Target, a DUF469 family protein from Akkermansiaceae (possibly a single domain): MKKRLRKKYRVGEFKELCFEFSFDYKGDVAAPECEQFLHAFVEECIEANGLDCEGNITDDSCNIIAKAVDPTQTSEAQRQAVKSWLEARSDVELKSFGELQDAWYASC

Starting antibody Fv: VH: QVQLLQSGAELVRPGASVTLSCKASGYYHIFIQMHWVKQTPVRGLDWIGAFNVGNGKSASNQKVKGRAILTADKSSSTAYMELRSLTSEDSAVYYCTRSLLFLFLNVWGTGTTVTVSS VL: DVLMTQTPLSLPVSLGGQASISCRSSQSLISSKGNNKLEWYLQKPGQSPKLLIYKASNRFSGVPDRFSGSGSGTDFTLKISRVETEDLGVYYCFQNLQDPLTFGGGTKLEIK

Each chain is numbered sequentially; binder residues are prefixed VH or VL, and unprefixed residues are the target's. All structures and binding changes were predicted computationally, not observed.

The site combined a helix (E35, L38, H39, F41, V42), neighbouring strands (F23, G55, I57, C62) and loops bearing V29, A30, D59 and D60. Initially, VH F31 lay among hydrophobic helix and strand residues, CDR-H3 reached from the helix to the loops, and VL lysines met the two aspartates. Each mutant was built on, and compared with, the best design so far, termed the template.

## Mutant 1

Relative to the template, VH F102T was predicted to leave complex formation essentially unaffected. In this CDR-H3 position, phenylalanine had rested on I57 and T58, whereas threonine reached only I57. D59 lost its salt bridge to VL K37 but gained hydrogen bonds from VL S31 and S32. The ring appeared dispensable, although the edit was not kept.

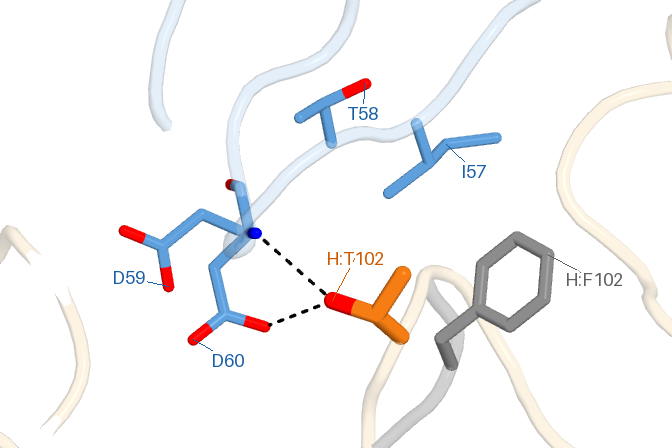
VH F102T near I57, T58, D59 and D60, with the old side chain gray, the new one orange and target residues blue. Here and below, any dashes link polar atoms that lie close in one sampled model; a bond that most other predictions lack is treated as absent in the text.

## Mutant 2

Predicted affinity following VH L101T was about maintained. Leucine had packed against L38 and I57, with a backbone hydrogen bond to D59. In a shifted pose, the smaller threonine met N56 and I57, and VH F31 exchanged F23 and C62 for G55 and I64. Gains may have offset losses, and the template stood.

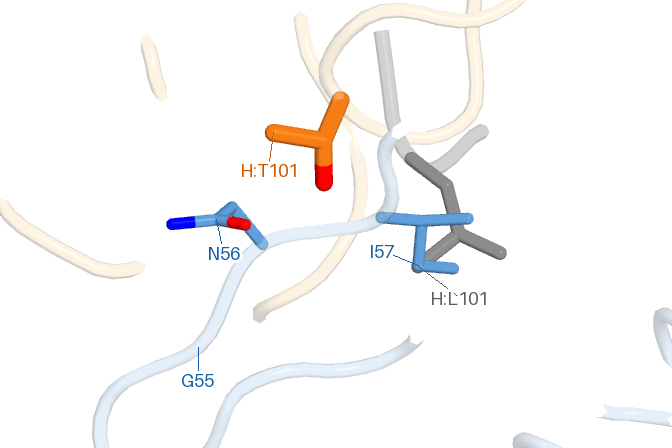
VH L101T beside G55, N56 and I57, with the old binder overlaid on the new pose.

## Mutant 3

For the VH F102D/VL K33I/VL Y54W mutant, predicted binding strength shrank. VH D102 only grazed I57, and VL I33 nearly let go of D60, although the framework tryptophan added V29 to its A30 contact. Adding negative charge and removing positive charge near the acidic loop was plausibly unfavourable, but the edits were not separated.

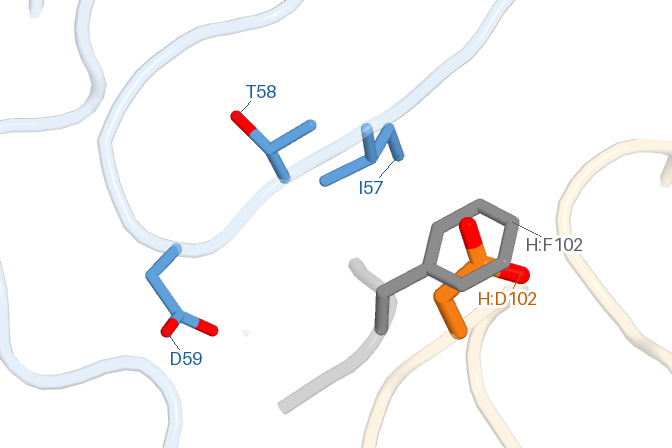
VH F102D with I57, T58 and D59.

## Mutant 4

VL K33V/K37G/Y54R was predicted to strongly disfavour complex formation. The original residues had engaged D60, D59 and A30, respectively. Losing both lysines may have left the aspartates without charge partners, but no reliable pose emerged to support that reading.

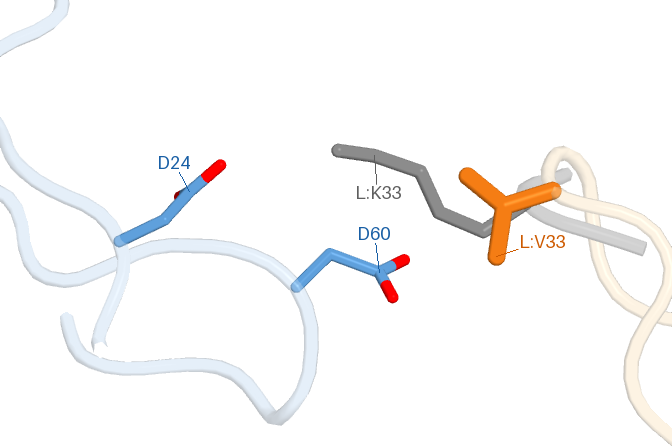
VL K33V near D24 and D60, with the mutant overlaid on the earlier pose.

## Mutant 5

Modelled affinity following VH G54Y decreased sharply. The CDR-H2 glycine had formed a backbone hydrogen bond with G55. Tyrosine instead lay against C53 and E54 and bonded to the C53 backbone, while VH F31 lost F23 and C62. The bulky ring probably prevented the original close approach of the backbones.

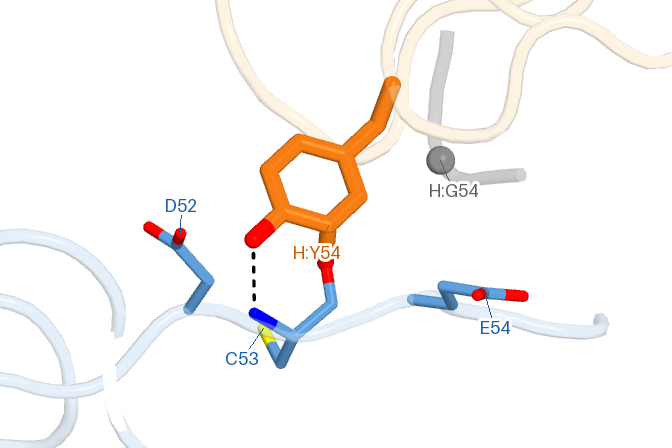
VH G54Y beside D52, C53 and E54, with the old binder overlaid on the new pose.

## Mutant 6

For the VH G54I mutant, computed binding weakened. Isoleucine merely brushed C53 and E54, and the backbone bond to G55 disappeared, as did that between VH L101 and D59. As with tyrosine, the position seemed to accommodate a side chain poorly.

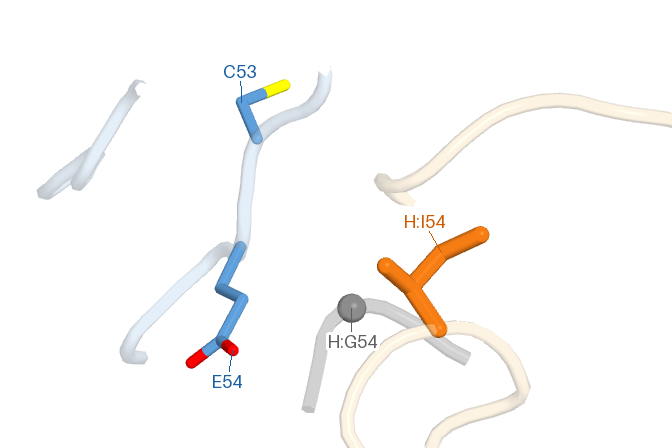
VH G54I beside C53 and E54, with the old binder overlaid on the new pose.

## Mutant 7

Relative to the template, VH H29N was predicted to favour complex formation. The CDR-H1 histidine had contacted L38, H39 and V42; asparagine retained only V42, while VH Y27 gained packing on E35. The smaller residue may have let the loop settle better against the helix. This mutant became the template.

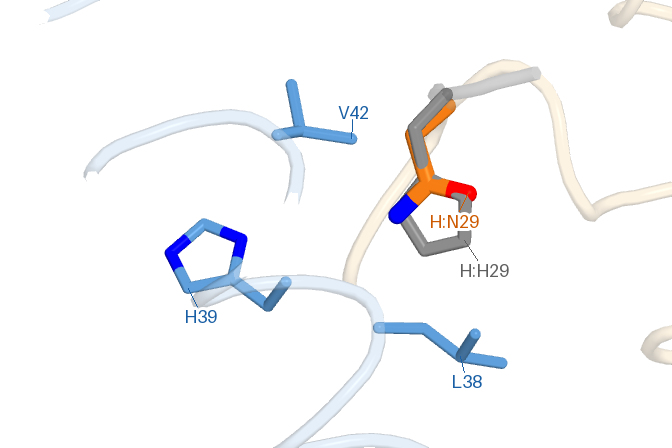
VH H29N with L38, H39 and V42.

## Mutant 8

Predicted affinity following VH V53L increased. Neither residue made persistent target contact at this CDR-H2 position, and VH F31 lost F23, so the contacts did not explain the gain. The edit was carried forward.

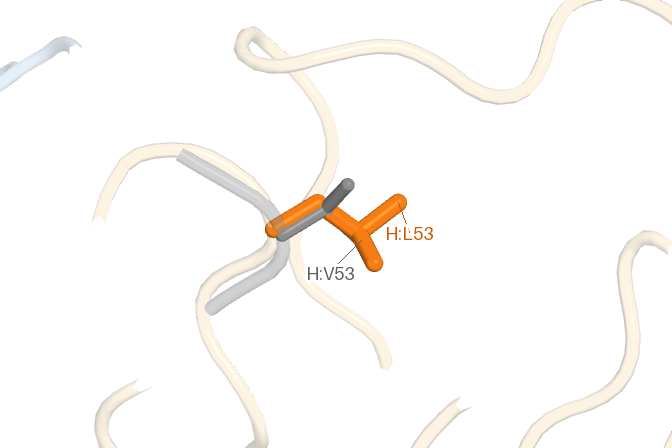
VH V53L, with no target residue close enough to be drawn.

## Mutant 9

For the VH Y27F/G54N/L103Y mutant, predicted binding strength fell steeply. Yet contacts accumulated: VH F27 added L38, VH N54 kept the G55 backbone bond while packing on G55 and I57, and VH Y103 hydrogen-bonded to D60. These did not account for the decline. Replacing the glycine was a plausible cause, given mutants 5 and 6, but was not isolated here.

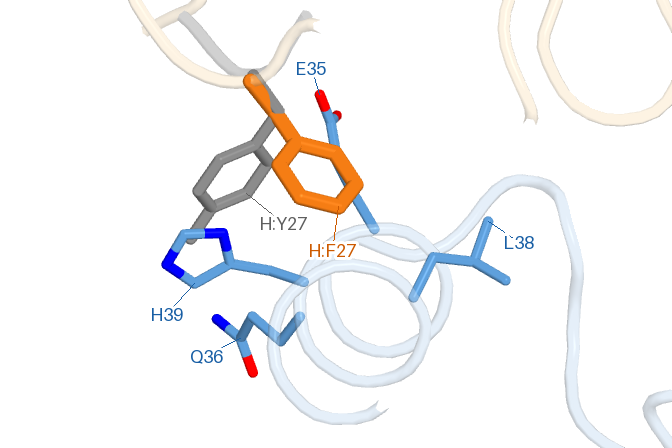
VH Y27F with E35, Q36, L38 and H39.

## Mutant 10

VH I32R/VH F104V/VL Y54N was computed to strongly disfavour complex formation. VH I32 had only skimmed E35, while VH F104 had covered V29 and A30, and VL Y54 had rested on A30. Removing both rings may have uncovered this nonpolar patch, but the pose was too uncertain to define new contacts or implicate one edit.

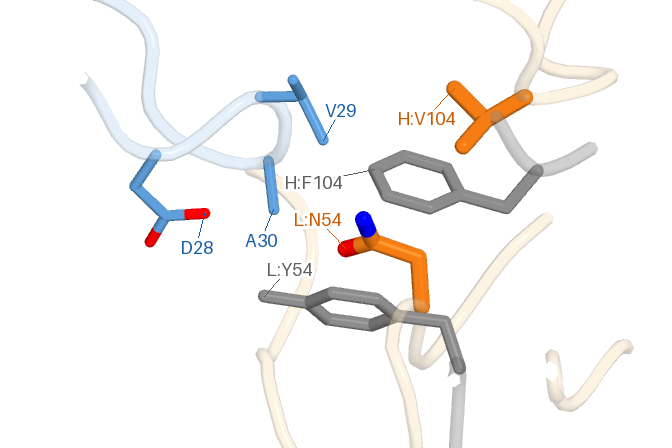
VL Y54N and VH F104V with D28, V29 and A30.

## Mutant 11

Modelled affinity following VH F102S/VL I30V/VL K33R increased. Serine replaced packing on I57 with a hydrogen bond to its backbone. In this template, VL K33 already formed salt bridges with D24 and D60 and bonded to the D59 backbone; arginine preserved these and also reached S61. VL V30, like its predecessor, made no lasting contact. Better polar complementarity may have contributed, though no edit could be credited individually. All were carried forward.

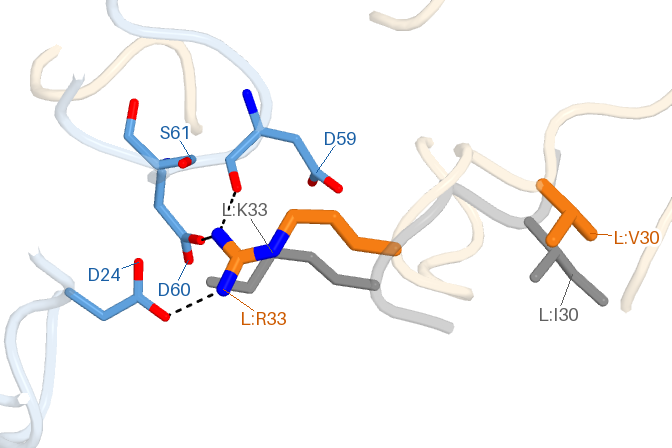
VL K33R and I30V with D24, D59, D60 and S61.

## Mutant 12

For the VL R33Y mutant, predicted binding strength dropped greatly. Tyrosine kept only the S61 contact, giving up the salt bridges to D24 and D60 and the bond to the D59 backbone. This single edit suggested that the acidic cluster needed a positive charge here, consistent with mutants 3 and 4.

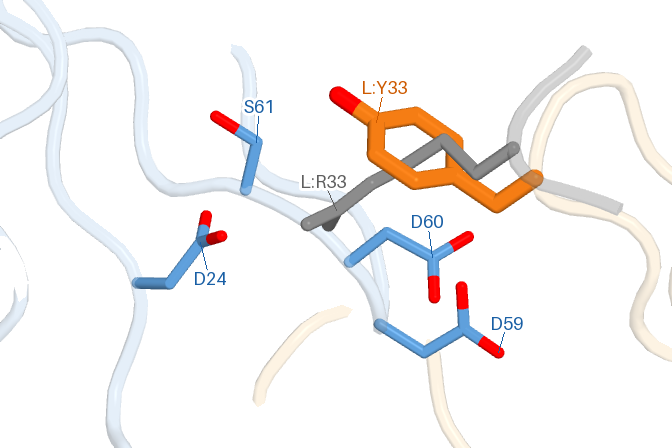
VL R33Y with D24, D59, D60 and S61.

## Mutant 13

Relative to the template, VH Y27K/F31Y/L101F was predicted to strongly disfavour complex formation. Lysine abandoned E35 and H39. VH Y31 retained L38, V42 and I57 but lost F23, F41, C62 and I64, while VH F101 spread onto Y25, V29 and C62, among others. The added hydroxyl may have suited the hydrophobic pocket poorly, or the larger neighbour may have crowded it; the contributions were unresolved.

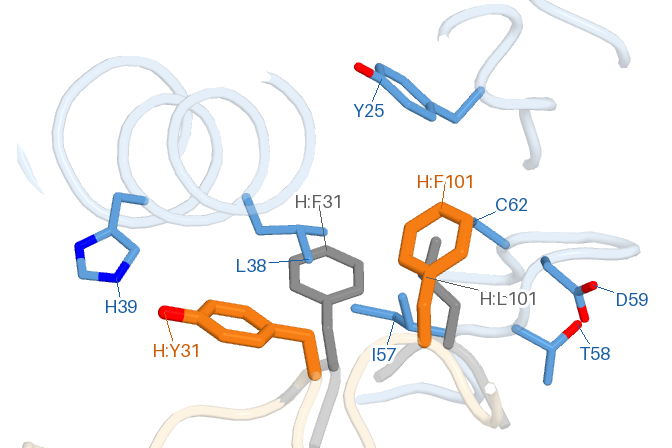
VH L101F and F31Y with Y25, L38, H39, I57, T58, D59 and C62.

## Mutant 14

Predicted affinity following VL K37R was about maintained. Arginine kept the salt bridge with D59 but not the packing against it, suggesting that either basic residue could serve in this CDR-L1 position. The template retained lysine.

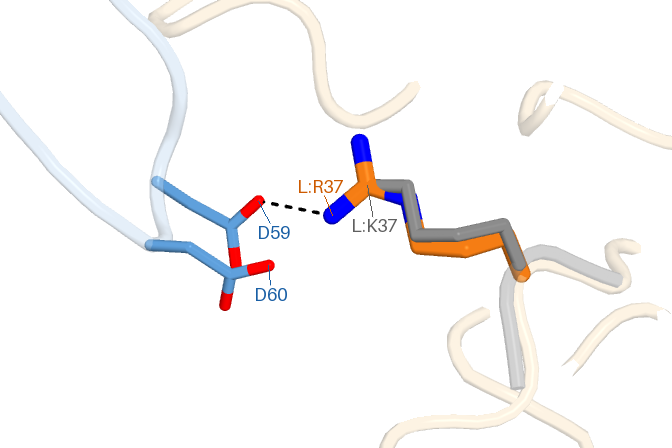
VL K37R with D59 and D60.

## Mutant 15

For the VH S102G/VL S31K/VL S61V mutant, computed binding strength persisted with little change. Glycine lost the bond to the I57 backbone, lysine replaced a hydrogen bond to D59 with salt bridges to D59 and D60, and valine packed more closely on A30. These effects may have cancelled, and the edits were not adopted.

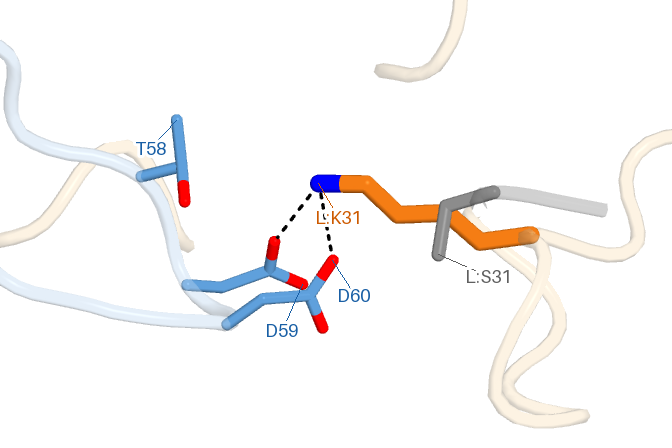
VL S31K with T58, D59 and D60.

## Final design and target preferences

The best design was mutant 11, carrying VH H29N/V53L/F102S and VL I30V/K33R. It had a confidently modelled interface and was predicted to bind far better than the starting Fv.

Final sequence: VH: QVQLLQSGAELVRPGASVTLSCKASGYYNIFIQMHWVKQTPVRGLDWIGAFNLGNGKSASNQKVKGRAILTADKSSSTAYMELRSLTSEDSAVYYCTRSLLSLFLNVWGTGTTVTVSS VL: DVLMTQTPLSLPVSLGGQASISCRSSQSLVSSRGNNKLEWYLQKPGQSPKLLIYKASNRFSGVPDRFSGSGSGTDFTLKISRVETEDLGVYYCFQNLQDPLTFGGGTKLEIK

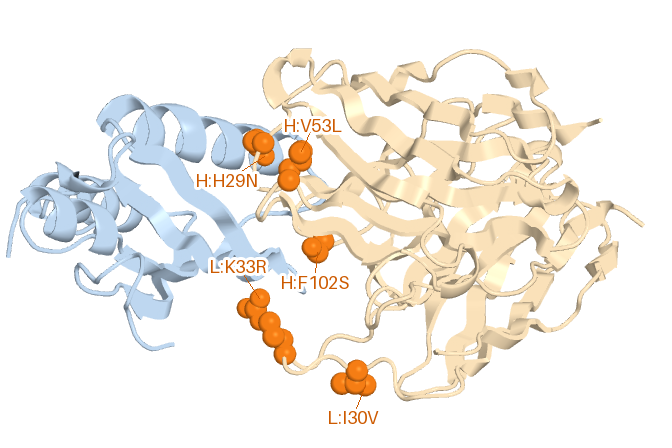
The final complex, with the target pale blue, the binder pale orange and side chains differing from the start as orange spheres.

The predictions favoured a hydrophobic anchor beside a positively charged rim. VH F31 filled the pocket formed by F23, L38, F41, V42, I57, C62 and I64, flanked by VH L100 and L101 on L38. VH Y27 and R98 engaged E35, and aromatic VH F104, VL Y54 and VL F60 covered V29 and A30. These roles were largely inferred from contacts rather than isolated edits.

The acidic D24, D59 and D60 were best met by basic side chains, notably VL R33, with lysine or arginine at VL 37. Glycine was preferred at VH 54, against the G55 backbone. Asparagine at VH 29 and leucine at VH 53 were also favoured, the latter without a clear explanation, and a small, neutral polar residue sufficed at VH 102.

The predictions argued most clearly against bulky side chains at VH 54 and loss of charge at VL 33. Less certainly, they argued against an acid at VH 102, enlarging VH F31 and L101 together, and stripping the rings from V29 and A30. Additional contacts alone did not ensure stronger predicted binding.